Client: What surface does this 77-residue minibinder cover on its target, a cupin type-2 domain-containing protein?

Target sequence: MSIRTPRHLLFAGLALAFSLPALAHDESGEHEKITPLQEHALADVPGKKGLMVEVSYKPGQVSIPHLHQGAVFAYVLEGAVVSQLQGQQPVTYKAGDSWYEPANTPHLVSRNASESKPAKLLVWLLLDEKAPPLVPLKQ

Starting binder: QEEYDIYVDYVRERIRERLDDRLLRKIREYAKNDPEFRRAFPNVRSFEDVDRLLESSDEFAKRLFREFSFEILFPPQ

Predicted complex (target, then binder):
Amino acid sequence: MSIRTPRHLLFAGLALAFSLPALAHDESGEHEKITPLQEHALADVPGKKGLMVEVSYKPGQVSIPHLHQGAVFAYVLEGAVVSQLQGQQPVTYKAGDSWYEPANTPHLVSRNASESKPAKLLVWLLLDEKAPPLVPLKQ
Amino acid sequence: QEEYDIYVDYVRERIRERLDDRLLRKIREYAKNDPEFRRAFPNVRSFEDVDRLLESSDEFAKRLFREFSFEILFPPQ
Repeated sequence: MSIRTPRHLLFAGLALAFSLPALAHDESGEHEKITPLQEHALADVPGKKGLMVEVSYKPGQVSIPHLHQGAVFAYVLEGAVVSQLQGQQPVTYKAGDSWYEPANTPHLVSRNASESKPAKLLVWLLLDEKAPPLVPLKQ
Repeated sequence: QEEYDIYVDYVRERIRERLDDRLLRKIREYAKNDPEFRRAFPNVRSFEDVDRLLESSDEFAKRLFREFSFEILFPPQ
């Protein structure tokens, strides 16, 4: 029988006390912060929604490989990120730069380019109304 | 219509990180209101039930992700 408590207490399979934030034996804790800004069904595009998010990377943070089931437009608000879509070379984008991701294109690399400075993106997605914000892909 | 291979181990861990009273209430409401989910997972009531099913069923994790991807992927607002 597996008995678990609220999320930050349920990971008790490790020796580390929860007086320490974040780091446990499993490395499940730290992810880039994705903040929803706008989400709207698009009446003039039946079956679709627009989703706008802000993505914040702490220094050195890395997203897992993923894809989006819709078109994506990304703009760098702060710092720099390294991005690689399947079939392309990695590109470093800095503040003021932008890129496009065709629907269902694996996003193999997305990470803060800096080990010392934060990075931030504004991202707009055109998705089917029931689609998730992203689909995580096995590494 | 398209189905992609979801990285279930990642999804499972994200659900564990986000599982609080609010998400549990949403899961319980979903279980009450979705006959297909209720037939597949009839006894989802507690944190312990969710954790047990996450460990034992990839399909449970995938269904929660499809229904609650925003809650799982975004920080609490």

Consultant: It covers a largely nonpolar surface formed by the target's proline-rich loop from P132 to K138, neighboring strand residues such as I34, P36, L51 and V53, and a loop bearing H31. Every structure and binding outcome here comes from computation, not measurement. Each variant is compared with the baseline, the best design so far.

Client: What happens with R14K and I72L? Binder R14, in the first helix, rests against target H31, while I72, in the fifth, has no consistent target contact.

Consultant: The pair is predicted to impair binding. Neither new residue holds a contact, and binder Y10 also loses target H31. Lysine may be a poor substitute for arginine's flat guanidinium group against a histidine ring, though I72L could contribute.

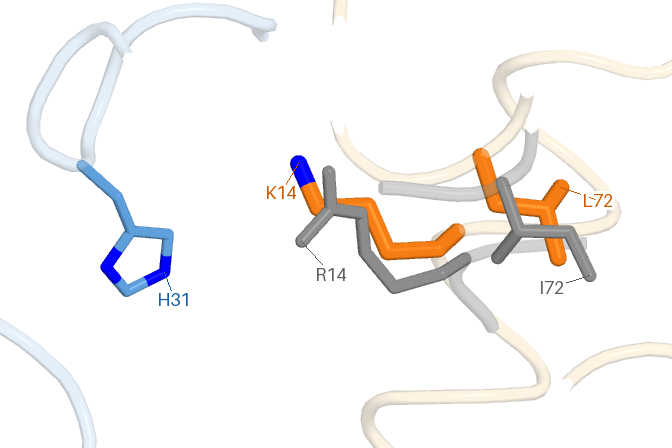
R14K and I72L are shown with target H31, with old side chains in gray, new ones in orange and target residues in blue. The close-ups each come from a single predicted structure, whose polar contacts are dashed; the text follows the consensus of the predictions, so the two can differ.

Client: And R14F alone, replacing that arginine beside target H31 with an aromatic ring?

Consultant: The calculation disfavors it. The binder cannot be placed reliably, so its new contacts are unknown. Arginine may offer a combination of reach, shape and hydrogen bonding that neither phenylalanine nor lysine reproduces.

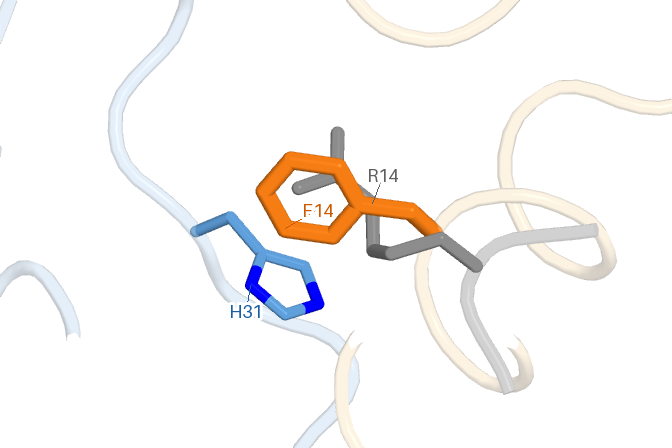
R14F is shown with target H31.

Client: Binder F65, in the fifth helix, lies against target P132 and P136. What does F65L do?

Consultant: This variant is expected to be a weaker binder, and its position on the target is uncertain. Aromatic rings often stack well against prolines, so leucine may keep the hydrophobic character while losing a useful flat face.

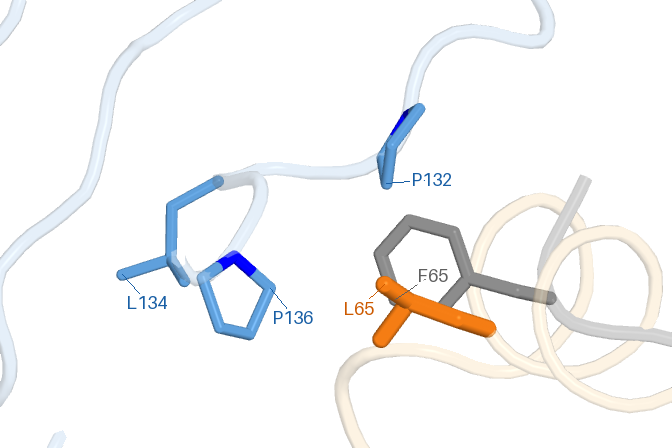
F65L appears with target P132, L134 and P136.

Client: How about F65V at that same site, together with L73I? Binder L73, farther along the helix, touches target P133 and L134.

Consultant: Together they are predicted to impair binding severely, and no dependable arrangement emerges. Both new side chains branch near the backbone, which suits helices less well, and valine is much smaller than phenylalanine. Either mutation could be responsible.

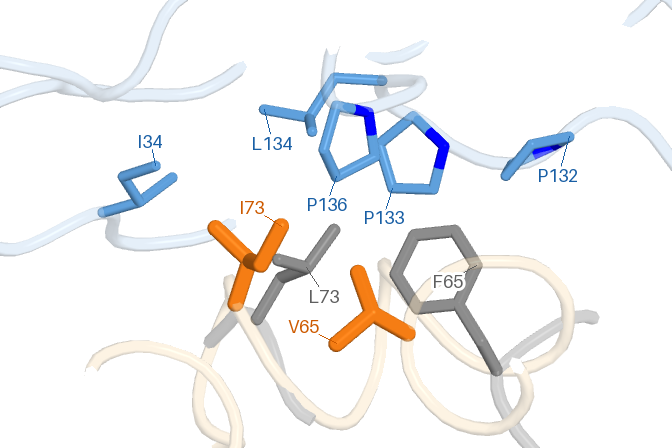
F65V and L73I appear with target I34, P132, P133, L134 and P136.

Client: What of Y7T with F70W? Binder loop residue Y7 makes a backbone hydrogen bond with target P136 and lies along P136, L137 and K138. Binder F70, in the fifth helix, meets target E39, L51 and P133.

Consultant: This variant is strongly disfavored by the calculation. Its contacts cannot be read with confidence. Tryptophan might crowd its site, or threonine might distort the loop, but the effects cannot be separated.

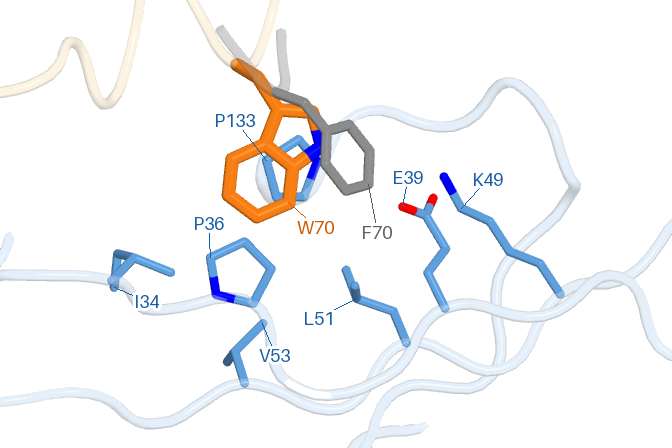
F70W is drawn among target residues including E39, K49, L51 and P133.

Client: Suppose Y7Q replaces the same tyrosine, alongside S69R? Binder S69 sits in the fifth helix against target P132.

Consultant: A much weaker binder is expected, with no trustworthy placement. Arginine may be too bulky for the space serine occupies, although glutamine could also unsettle the binder's loop.

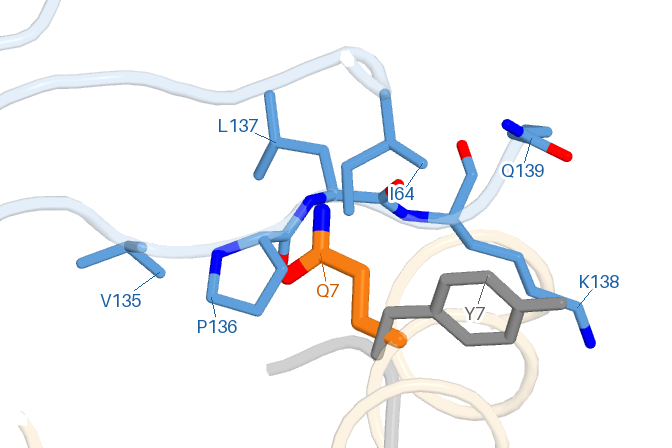
Y7Q, laid onto the earlier design's pose, is shown with target I64 and V135 through Q139.

Client: And Y7N alone, in that position alongside target P136 through K138?

Consultant: Y7N is predicted to improve binding and joins the baseline. Asparagine keeps the backbone hydrogen bond and the same neighbors, while binder D5 gains packing and a backbone hydrogen bond with target K138. The ring is dispensable here, and asparagine plausibly lets the two backbones pair over a longer stretch.

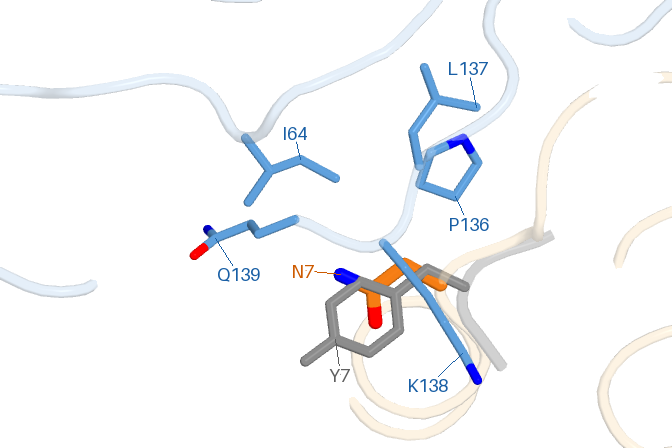
Y7N is shown with target I64 and P136 through Q139.

Client: What about D5E with F70D? Binder D5 has that loop contact with target K138, and binder F70 now touches target E39, K49, L51 and P133.

Consultant: The calculation favors the pair, so both are carried forward. Binder E5 keeps its hold on target K138, and binder F74 gains target L51. Yet D70 gives up the ring's packing and puts a negative charge near target E39, also negative. The contacts do not readily explain the gain, and neither mutation can take sole credit.

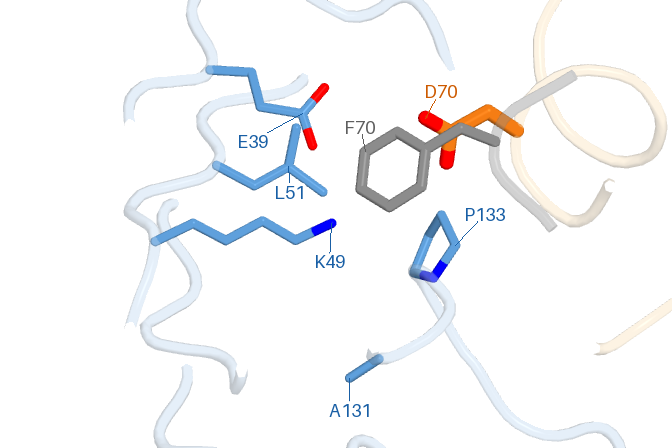
F70D appears with target E39, K49, L51, A131 and P133.

Client: How does S69V fare, changing only the serine that touches target P132?

Consultant: It is predicted to impair binding sharply. Valine reaches both target P132 and P133, but binder I6, F65 and F74 lose target P136, P132 and L51, respectively. Binder E13 also approaches the like-charged target E30. The extra bulk probably disturbs the wider fit, consistent with the variant containing S69R.

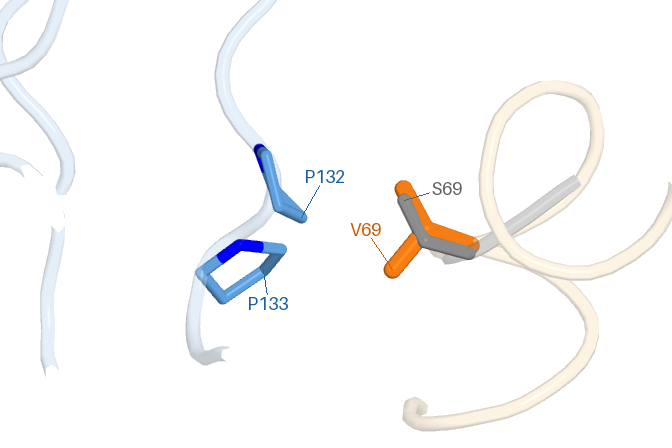
S69V is shown with target P132 and P133, with the old binder laid onto the new pose.

Client: Binder E13, in the first helix, has no lasting contact with the target. What does E13Y bring?

Consultant: Predicted binding is essentially unchanged, so the baseline stays. Binder Y13 and E17 now pack against target H31, while binder Y10 loses it. This looks like an exchange of partners around the histidine with little net benefit.

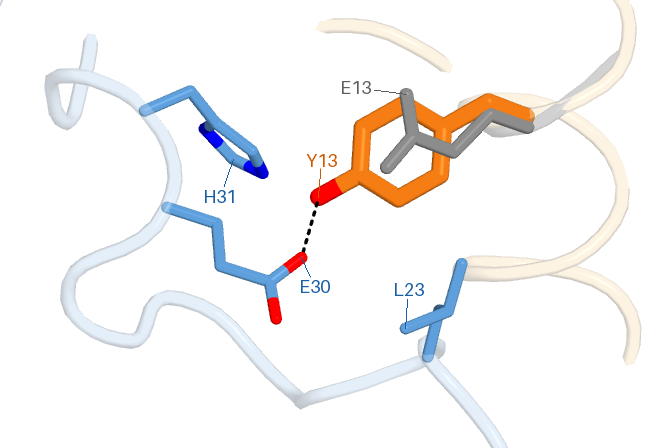
E13Y is drawn with target L23, E30 and H31.

Client: In the same helix, what about Y10D with E17F? Y10 touches target H31, I64 and P136, and E17 hydrogen-bonds to that histidine.

Consultant: The calculation is about neutral, and neither is kept. Binder D10 hydrogen-bonds to target H31 and retains I64 and P136, while binder F17 lies against target E27, S28 and G29. Target P136 gains binder V11 but loses I6. These changes may simply offset each other.

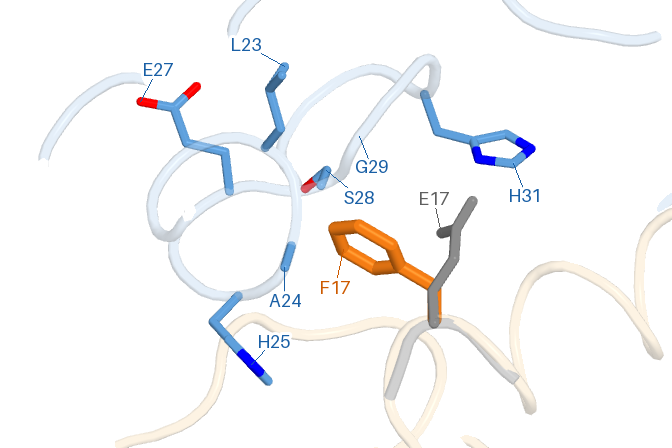
E17F appears with target residues including E27, S28, G29 and H31.

Client: What follows from N7L with R14T? Binder N7 pairs with the backbone of target P136 and touches L137 and K138, while binder R14 leans on target H31.

Consultant: This is expected to be a far weaker binder. No reliable complex emerges. Leucine may change the loop's preferred shape, and threonine may fall short of the histidine, but the pair isolates neither effect.

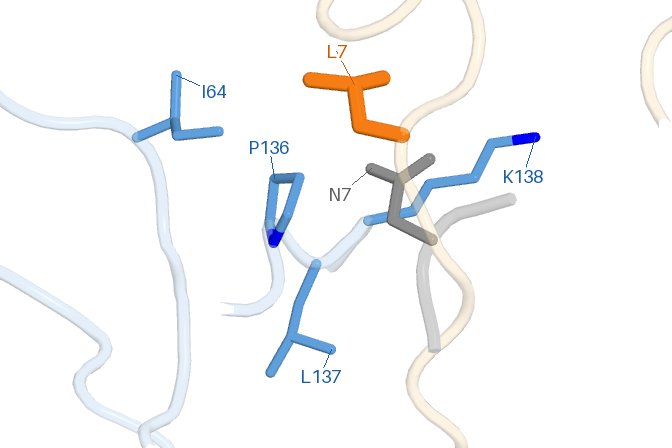
N7L is shown with target I64, P136, L137 and K138.

Client: And I6V, trimming the binder loop residue that rests on target P136?

Consultant: Binding is predicted to stay about the same, and I6 remains. Valine only grazes target V135, P136 and K138, while binder E13 and E17 come near the like-charged target E30. Isoleucine's extra carbon seems to matter little.

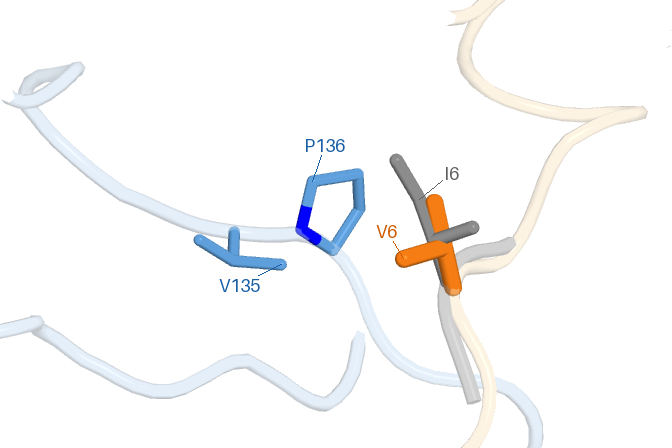
I6V is drawn with target V135 and P136.

Client: What about E2P with P75Q, in loops at opposite ends of the binder? E2 just brushes target Q86, and P75 sits against target K33 and I34.

Consultant: These mutations are favored by the calculation, and both enter the baseline. The binder shifts on the target. Its P2 hydrogen-bonds through the backbone to target Q86 and touches Q139, while its Q75 keeps target K33 and pairs with the backbone of I34. Unlike proline, glutamine has a backbone NH to donate, which may enable that pairing, though either end could supply the gain.

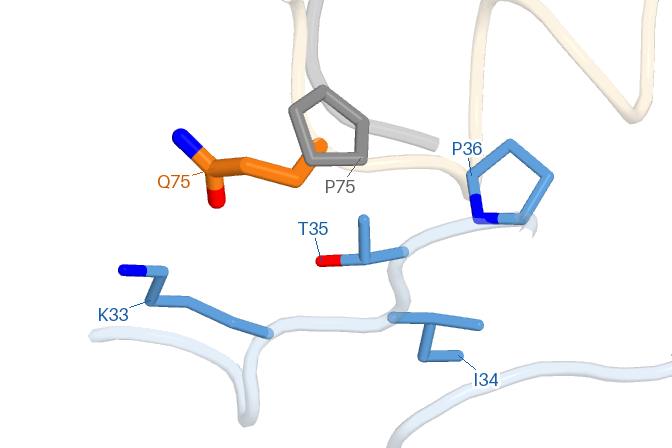
P75Q appears with target K33, I34, T35 and P36.

Client: How does F65M compare, putting a flexible side chain where the ring meets target P132 and P136?

Consultant: It is predicted to impair binding. The binder moves, and methionine makes no persistent target contact. Like F65L, this suggests that hydrophobicity alone cannot replace the ring against these prolines.

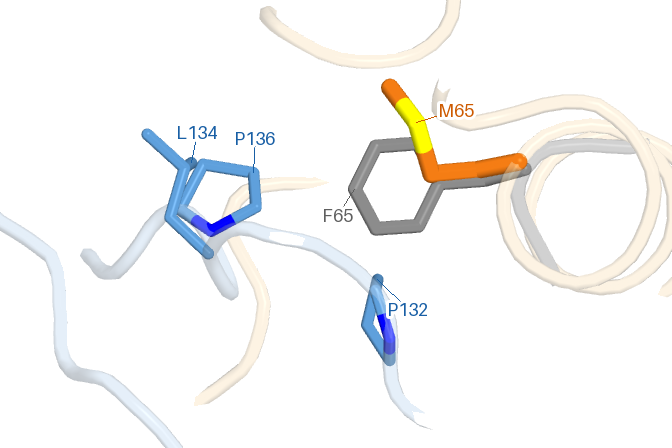
F65M is shown with target P132, L134 and P136.

Client: Binder F74, in the loop after the fifth helix, nestles among target I34, P36, L51, V53 and P133. What does F74Y do?

Consultant: A weaker binder is expected. Tyrosine keeps target I34, P36 and P133 but loses L51 and V53. The binder shifts, and its Y4 loses the contact it has with target L108 in the baseline. The added hydroxyl is probably hard to bury in this nonpolar patch.

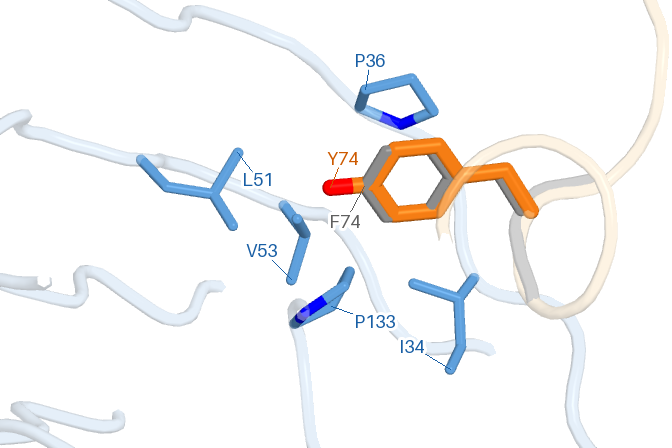
F74Y is drawn with target I34, P36, L51, V53 and P133.

Client: And F65I with Q77E? Binder F65 covers target P132 and P136, while the binder's terminal Q77 lightly touches target T35 and P36.

Consultant: The calculation strongly disfavors this variant. Neither new residue stays in contact with the target. Loss of the ring is a likely cause, given the other mutations at binder position 65, but the added charge of Q77E may contribute.

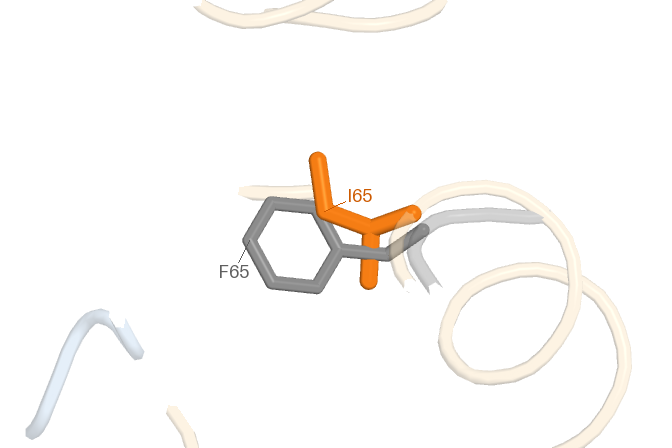
F65I is shown with the old binder laid onto the new pose and no target residue near enough to draw.

Client: Which design comes out best overall?

Consultant: The one carrying E2P, D5E, Y7N, F70D and P75Q. It is expected to be a much stronger binder than the starting design, and its interface is predicted with confidence.

Final binder: QPEYEINVDYVRERIRERLDDRLLRKIREYAKNDPEFRRAFPNVRSFEDVDRLLESSDEFAKRLFREFSDEILFQPQ

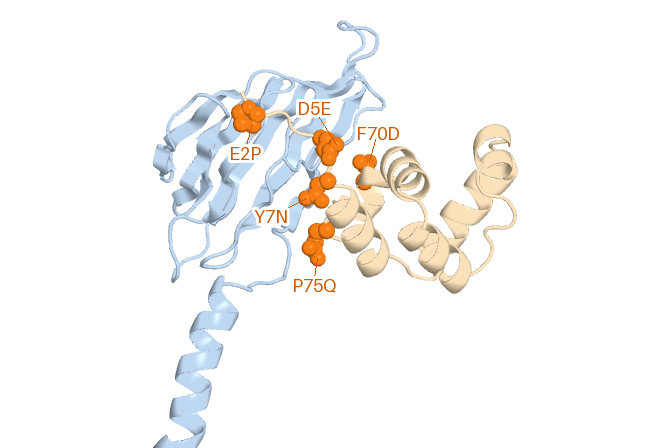
The whole final complex shows the target in pale blue, the binder in pale orange and the side chains that differ from the start as orange spheres.

Client: So what does this target want from a binder?

Consultant: The predictions favor backbone pairing on either side of a nonpolar center. Binder E5 and N7 pair with target K138 and P136, and binder Q75 with target I34. Asparagine at position 7 is the only gain shown in isolation; proline at 2 and glutamine at 75 are favored as a pair, as are glutamate at 5 and aspartate at 70.

In the center, they favor phenylalanine at binder position 65 against target P132 and P136, phenylalanine at 74 against the nonpolar strand residues, and a small serine at 69. Binder L73 covers target P133 and L134 but is never changed alone. Beside target H31, arginine is preferred at binder position 14, while positions 6, 10, 13 and 17 tolerate the mutations tried.

The predictions argue against nonaromatic replacements at binder position 65, a hydroxyl on the ring at 74, and extra bulk at 69. They favor preserving the fit of the whole interface over adding a local contact at its expense.